Designing a minibinder against a CdiI immunity protein domain

The target is a CdiI immunity protein domain-containing protein from Actinomycetes.

Target sequence: MDITEYTSAFLLYAPAKDPQAWHLDLAGFSEALQAEFPEVRCVPEDRPTALSFWALTNEGVVFDGFADIETRHTIMLTENTATEASEFIVWLRDHYLPSPDLIRYTTEDAVTRGLDTDWRVPSRGGREQIVEELEQHLRVVTS

Starting binder: MDELLEKLLTYFRRVVLFIKFFARSLSSGSFDDFDFDDDSDDKRKKRKRRYKRRYRRRRRRFKRRLQRLENLAEDTLEILEEAIRAR

Modelled complex:
């Protein structure tokens, strides 16, 4: 299997001990997306605690996502490779969130296998460190 | 026991979040609203078209993925109900 082309849905969230540590504000998040990505569409959900978004990068990558702040601050990306998701995640880690050690994650693959372990996005290093972490996760949960 | 119940609830919430997202994606054609043909850079336009084709292929799988997640949620809920009754 070529893990570099493998796609999954990525669930990104605040640590369990501090579920609102992101201080995620949906209106501010919408503005931050529009400032970062050249083409963005945000649609409020019926509940005031959720936001659907689509972001298109200059390279043609699409982030089809969902943000939720009802209990634990959470963002989901629906259908990306680890390399694609890492572009969003490095921005989230370094530009948007209050500090770089606040992102835990899992994937659809892990969840469908009954795995409930929180994985951690690296708090240091560049985007390539995030790619390595996400690809290793996918190798583990798909084997 | 309280620790196991907390883990089951956390897992259930994650499954429900995936269900909500995939159900929303099935009802939406939002990627068709992006204007790929007006892009001035031919290389960027070609990459956007490639991604759109990949995305459409994957949307065909969304119904099966959604059904699998719904089954997981149903199974997890049954386990939660049994754990609550066994107090």
């Amino acid at each position: 299997m070529d893990i570099t082309e493998y796609t999954s849905a990525f669930l990104l969230y605040a640590p369990a001990k501090d579920p609102q540590a992101w201080h995620l504000d949906l209106a501010g998040f919408s503005e931050a997306l529009q400032a970062e990505f050249p083409e963005v569409r945000c649609v409020p959900e019926d509940r005031p605690t959720a936001l659907s978004f689509w972001a298109l990068t200059n390279e043609g990558v699409v982030f089809d996502g969902f943000a939720d702040i009802e209990t634990r601050h959470t963002i989901m990306l629906t259908e990306n490779t680890a390399t694609e998701a890492s572009e969003f995640i490095v921005w989230l880690r370094d530009h948007y969130l209050p500090s770089p050690d606040l992102i835990r994650y899992t994937t659809e693959d892990a969840v469908t296998r009954g795995l409930d372990t929180d994985w951690r996005v690296p708090s240091r290093g560049g985007r390539e460190q995030i790619v390595e972490e996400l690809e290793q996760h996918l190798r583990v949960v798909t084997s | 026991m309280d620790e196991l119940l907390e883990k089951l609830l956390t897992y259930f919430r994650r499954v429900v979040l995936f269900i909500k997202f995939f159900a929303r994606s099935l009802s939406s054609g939002s990627f068709d609203d992006f204007d790929f043909d007006d892009d001035s850079d031919d290389k960027r336009k070609k990459r956007k078209r490639r991604y759109k084709r990949r995305y459409r292929r994957r949307r065909r799988r969304f119904k099966r993925r959604l059904q699998r997640l719904e089954n997981l949620a149903e199974d997890t809920l049954e386990i939660l109900e049994e754990a609550i009754r066994a107090r």

All structures and all gains or losses in binding described here are computed predictions, and none has been checked by experiment.

Step 1. With R to L at position 24, in the binder's first helix, the design ranks about the same as the starting sequence. R24 rests against the target's E45, and L24 keeps that contact while also reaching target F66. The positive charge appears dispensable here, and the starting design remains the template.

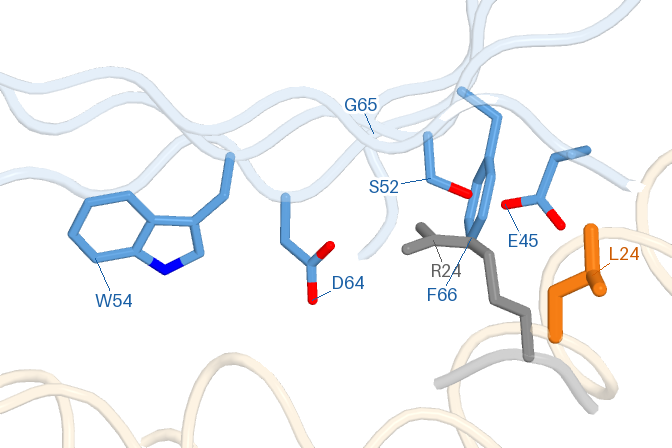
R to L at position 24 near target E45 and F66, with the old side chain in gray, the new one in orange and target residues in blue. Each close-up shows one of several predicted models, with close polar atoms joined by dashes; a bond that most other predictions lack is treated as absent in the text.

Step 2. Changing L to A at position 72, in the second helix, makes predicted binding weaker. L72 lies against the target's T112, whereas A72 makes no lasting contact. A methyl group is probably too short to cover this spot, so the template keeps L72.

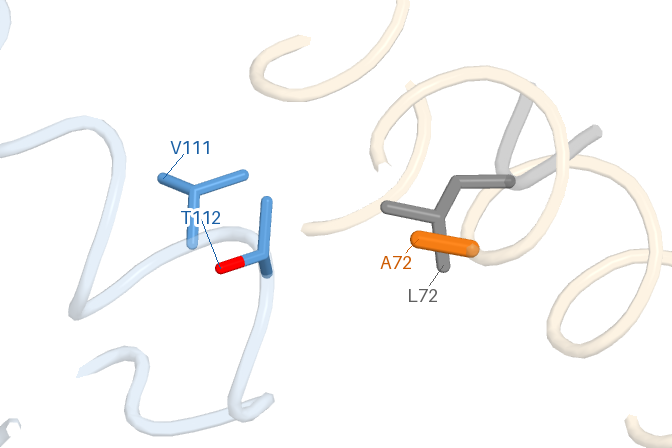
L to A at position 72, beside target V111 and T112.

Step 3. F to R at position 18, in the first helix, ranks far worse. F18 sits in a largely nonpolar patch formed by the target's A9, L11, M76, T107, E108 and V111. With R18, the binder can no longer be placed reliably. Losing the ring and pushing a charge into this patch would both be costly, which is the likely explanation. F18 stays.

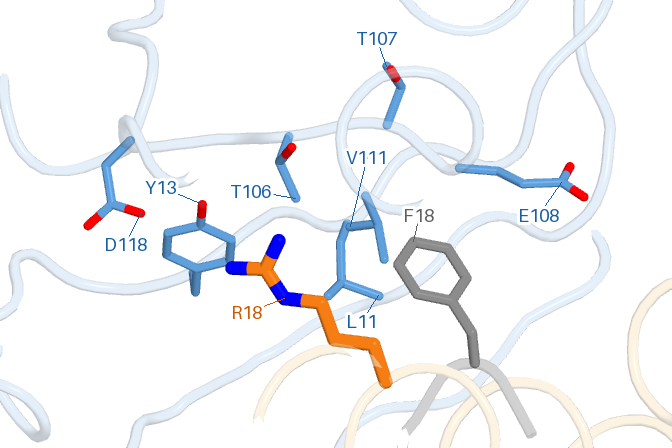
F to R at position 18, with target L11, T107, E108 and V111.

Step 4. Two changes come together in the first helix, V to Y at position 15 and R to Y at position 24, and computed binding goes down sharply. In the template, V15 touches the target's V111 and R24 touches its E45. The variant has no dependable bound structure. A bulky ring may not fit where the small valine sits, but either tyrosine could be responsible, and both are dropped.

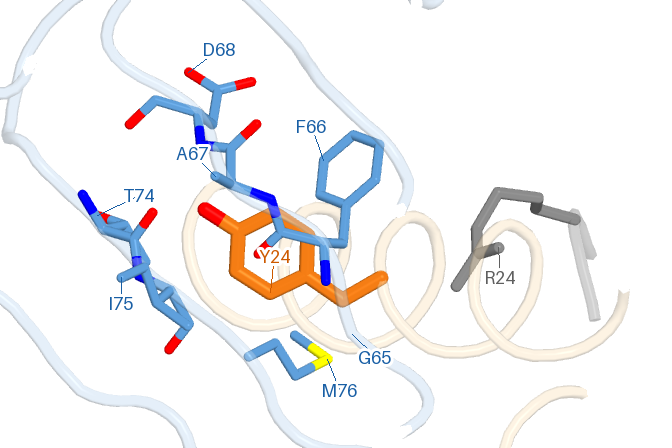
R to Y at position 24, with the variant laid onto the earlier design's pose near target G65, F66 and D68.

Step 5. Predicted binding is essentially unchanged by F to Y at position 21. The ring still lies on the target's F66 and M76, and the new hydroxyl forms a hydrogen bond to its D68. Elsewhere, binder Y55 and R58 lose hydrogen bonds. An added polar contact need not bring a net gain, perhaps because it also displaces bound water. The template is unchanged.

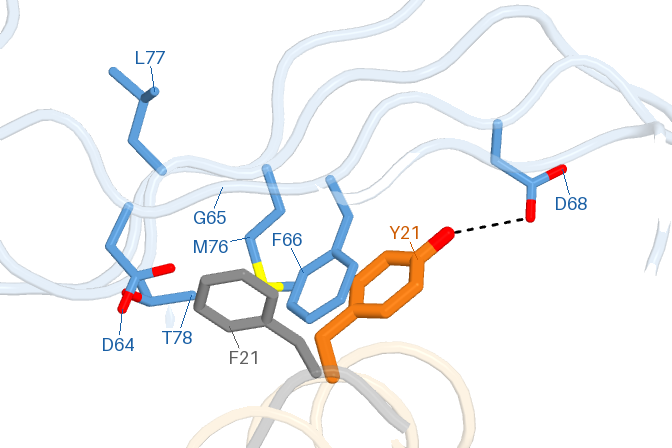
F to Y at position 21, with target F66, D68 and M76.

Step 6. K to R at position 20 leaves the ranking about level. K20 is close to the target's R47, a like charge. R20 forms salt bridges with target E45 and D68 but still has that positive neighbour, and the remaining repulsion may limit the benefit. K20 is retained.

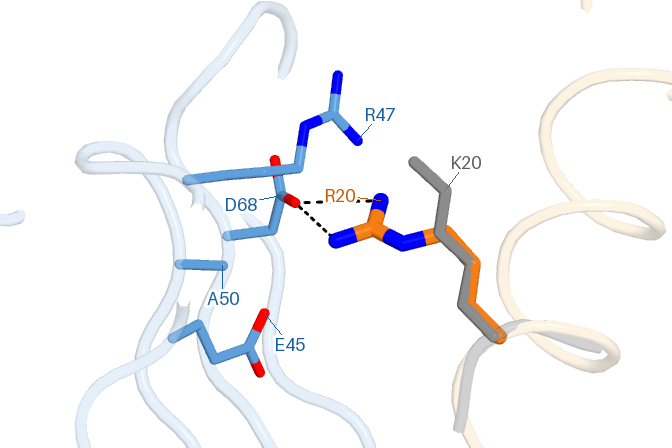
K to R at position 20, among target E45, R47 and D68.

Step 7. For L to F at position 69, in the second helix, computed binding goes up. L69 only grazes the target's T112, while F69 settles against its E108 and V111. These residues also contact binder F18, so the larger ring plausibly extends an existing nonpolar cluster. Some polar contacts rearrange as well, with binder R14 gaining a salt bridge to target D116. This design becomes the template.

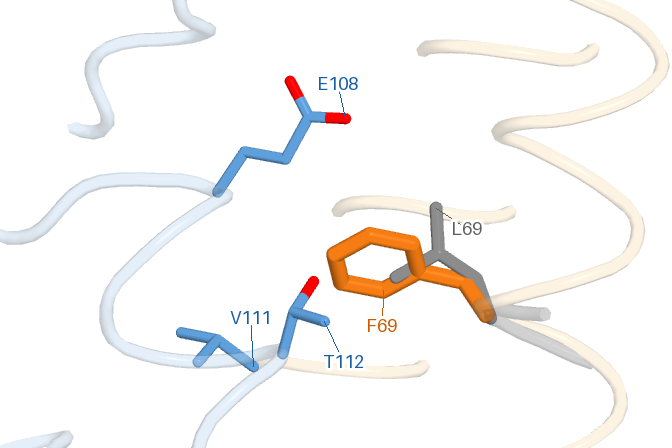
L to F at position 69, next to target E108, V111 and T112.

Step 8. The combination of F to A at position 18, K to R at position 48 and F to K at position 62 ranks much worse, and the binder shifts on the target. A18 loses the packing that F18 provides. R48 keeps the salt bridge to target E39 but leaves target L56, and K62 trades contact with target T78 for a salt bridge to target D64. Given step 3, the missing ring at 18 is the leading suspect, although the changes are not separated here. None is kept.

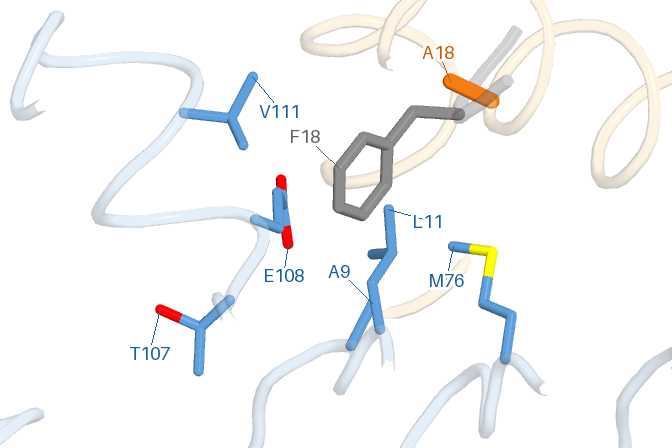
F to A at position 18, with target A9, L11, M76 and V111.

Step 9. F to H at position 22, R to K at position 47 and R to V at position 65 together make predicted binding much weaker. In the template, F22 lies on the target's A9 and E108. Binder R47 hydrogen bonds to the backbone of target N58 and E59, and R65 forms salt bridges with target E79 and E108. The variant yields no trustworthy pose, so the loss cannot be traced to any one of these sites. The template stands.

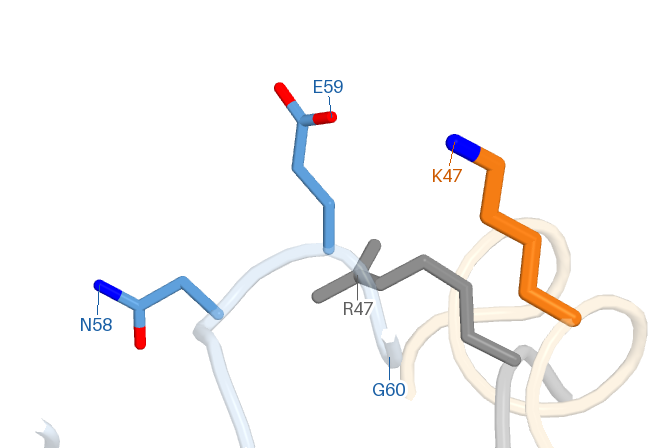
R to K at position 47, beside target N58, E59 and G60.

Step 10. With K to R at position 7 and F to L at position 21, both in the first helix, the design ranks better. K7 has no steady partner, whereas R7 forms a salt bridge with the target's D116. L21 stays on target M76 and exchanges target F66 for T78, and nearby binder L17 now reaches M76 too. The new charge pair, a closer nonpolar fit or both may account for the gain. Both changes enter the template.

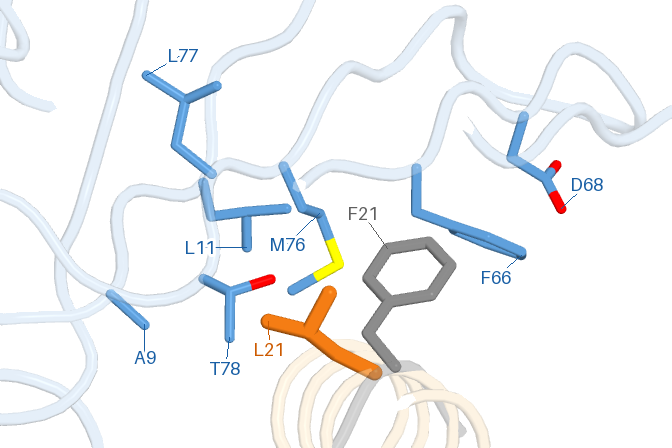
F to L at position 21, with target F66, M76 and T78.

Step 11. Computed binding holds about steady with R to K at position 13 and R to K at position 65. Neither residue at 13 engages the target. K65 keeps the salt bridge to target E108 but gives up the one to E79, along with a hydrogen bond to the target's T78 backbone. Binder Y55 picks up contacts with E79, which may compensate. The template keeps both arginines.

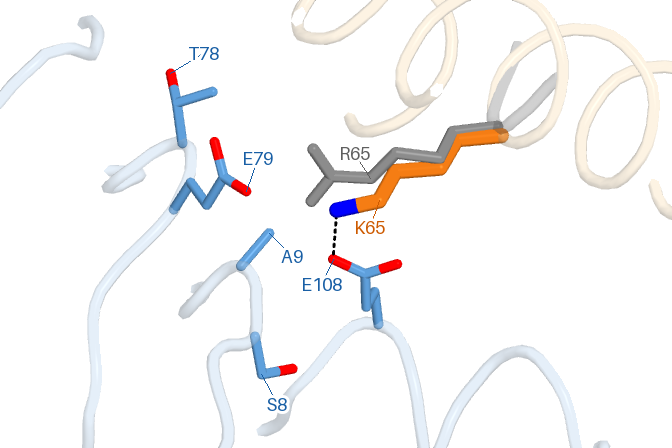
R to K at position 65, near target T78, E79 and E108.

Step 12. Predicted binding is stronger after S to E at position 25, S to D at position 30 and K to F at position 48. E25, in the first helix, gains packing and a hydrogen bond with the target's T78, though it approaches the like charge of target D64. In the loop, D30 loses the backbone hydrogen bond that S30 makes to target R41. F48, in the second helix, gives up a salt bridge to target E39 and covers target L56, G60 and V62. That nonpolar surface should suit a ring, but the gain belongs to the set, and all three changes join the template.

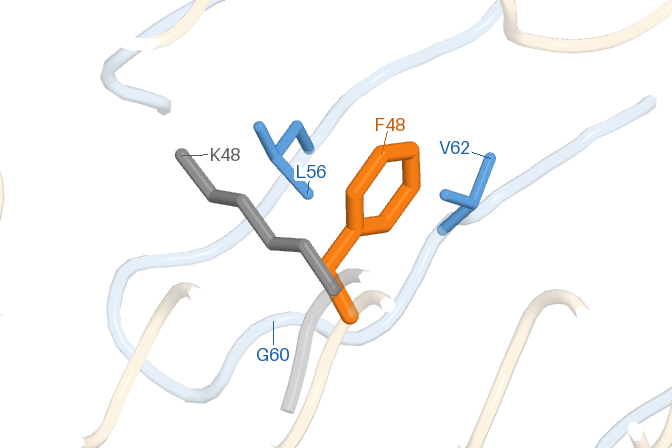
K to F at position 48, with the old binder laid onto the new pose near target L56, G60 and V62.

Step 13. Pairing L to D at position 17 with R to L at position 24 sends computed binding far down. In the template, L17 nestles against the target's L11, F66 and M76. R24 now forms a salt bridge with target D64 and hydrogen bonds to target S52 and the G65 backbone. No reliable complex emerges for the variant. A carboxylate among nonpolar residues is a plausible cause, but the lost arginine may contribute. Neither change is kept.

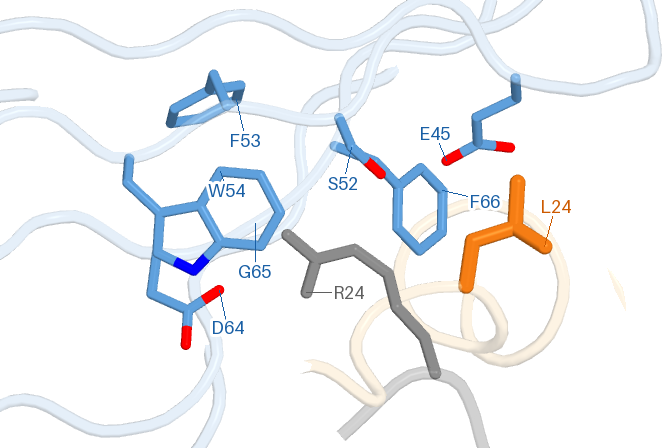
R to L at position 24, with the variant laid onto the earlier design's pose near target S52, D64 and G65.

Step 14. On its own, R to L at position 24 ranks about the same as the template. L24 gives up the arginine's polar contacts and only brushes the target's E45, S52 and F66, while binder R44 gains a salt bridge to target E39. The arginine's contacts therefore seem to add little overall, which points toward D17, or the pairing, as the problem in step 13. R24 stays.

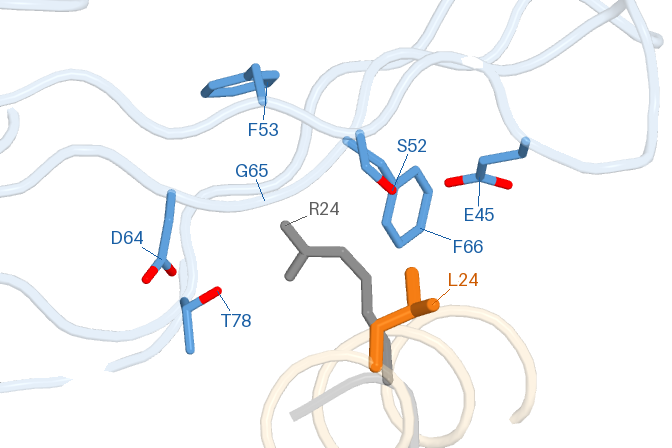
R to L at position 24, with target E45, S52, D64 and F66.

Step 15. L to E at position 4, L to D at position 17 and R to E at position 53 give weaker predicted binding. Positions 4 and 53 make no steady target contact before or after. D17 still touches the target's L11 but loses its F66 and M76, and binder F18 also lets go of M76. This again suggests that position 17 needs a nonpolar side chain. The contacts do not show why the loss is milder than in step 13. The template is retained.

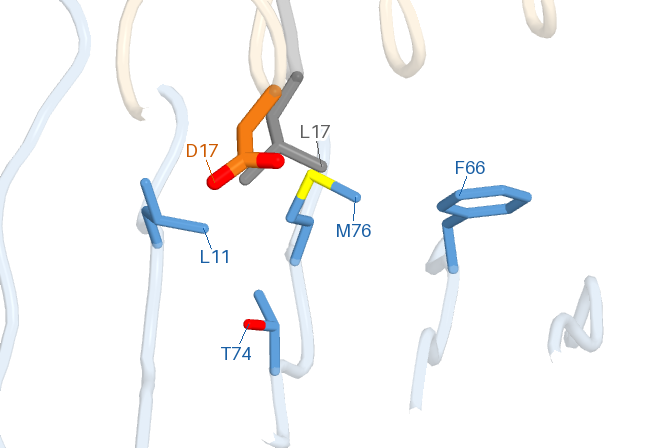
L to D at position 17, with target L11, F66 and M76.

Step 16. A design with L to F at position 21, R to L at position 24 and I to R at position 84 ranks far worse. L21 lies on the target's F66, M76 and T78, R24 has the polar contacts described above, and I84 has no steady partner. The variant's placement is uncertain. F21 occurs in earlier templates and L24 is tolerated alone, so the cause may be R84, the combination, or a poorer fit of F21 in this template. The contacts cannot decide, and all three changes are discarded.

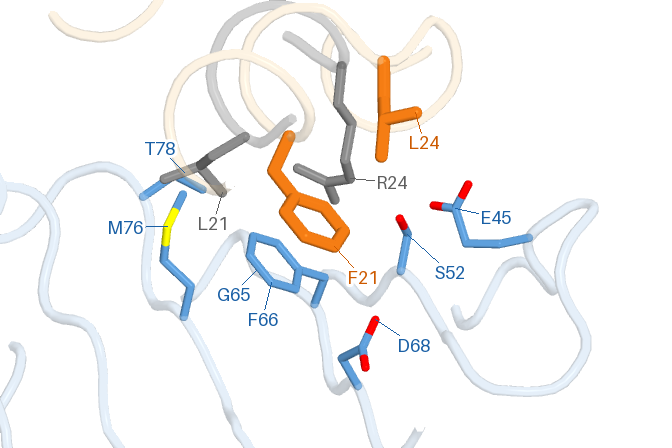
L to F at position 21 and R to L at position 24, near target S52, F66, M76 and T78.

Step 17. Y to N at position 11, in the first helix, makes computed binding go down steeply. Y11 rests on the target's V111 and G114 and hydrogen bonds to the V111 backbone. N11 merely skims target G114 and L115. Asparagine can form hydrogen bonds, but it apparently lacks the reach and surface to replace the ring. Y11 stays.

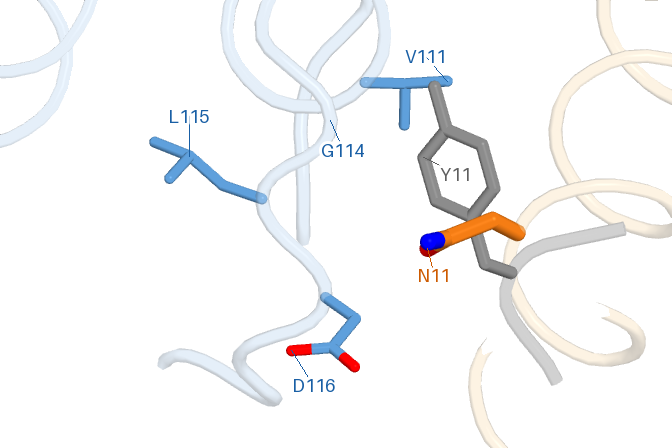
Y to N at position 11, beside target V111, G114 and L115.

Step 18. With L to H at position 21, predicted binding is weaker. H21 keeps contact with the target's F66 but loses its M76 and T78, and binder L17 also comes away from M76. F and Y both pack on M76 from this position, so the trouble is probably the more polar ring of histidine rather than rings in general. L21 is kept.

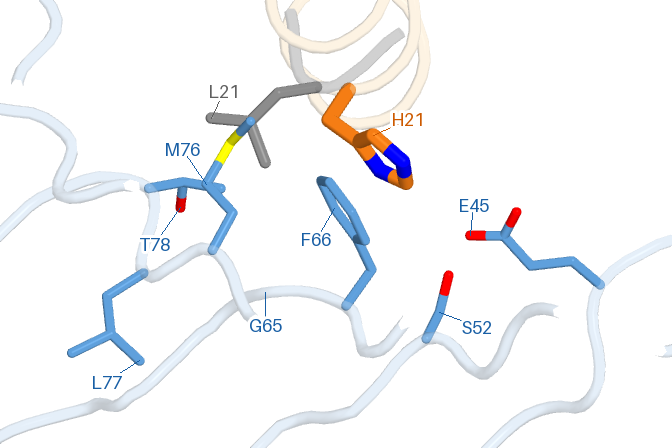
L to H at position 21, with target F66, M76 and T78.

The best design overall is the template from step 12, which carries R7, L21, E25, D30, F48 and F69. It ranks far better than the start, and its interface is predicted with confidence.

Final binder: MDELLERLLTYFRRVVLFIKLFARELSSGDFDDFDFDDDSDDKRKKRFRRYKRRYRRRRRRFKRRLQRFENLAEDTLEILEEAIRAR

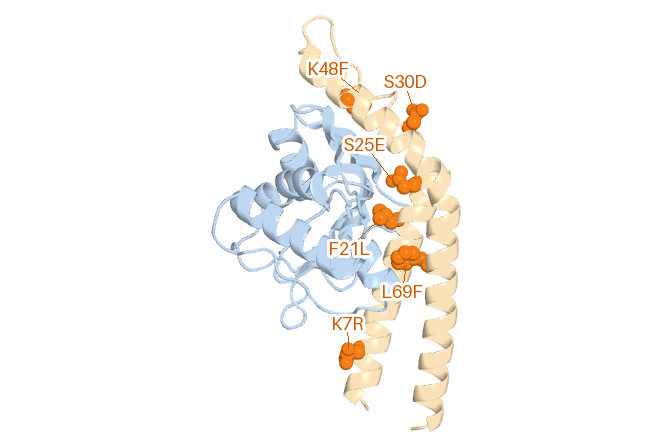
The whole final complex, with the target in pale blue, the binder in pale orange and the side chains that differ from the start as orange spheres.

Against this target, the predictions favor a first helix that covers the nonpolar surface around target L11, F66, M76 and V111. The strongest evidence is for F at binder position 18 and Y at position 11. Leucine suits positions 17 and 21, both of which lie on target M76. From the second helix, the predictions favor F69 against target E108 and V111, and a side chain larger than alanine at 72. F48 on target L56, G60 and V62 is also part of the favored design, though it is tested only alongside other changes.

Around this packing, basic binder residues meet acidic target residues: R7 with D116, R14 with D118, and R65 with E79 and E108. Extra polar contacts at positions 20 and 21 bring no clear predicted gain, and position 24 accepts R or L when nothing else changes. The predictions argue against charges at positions 17 and 18, histidine at 21, and small side chains at 11, 18 and 72.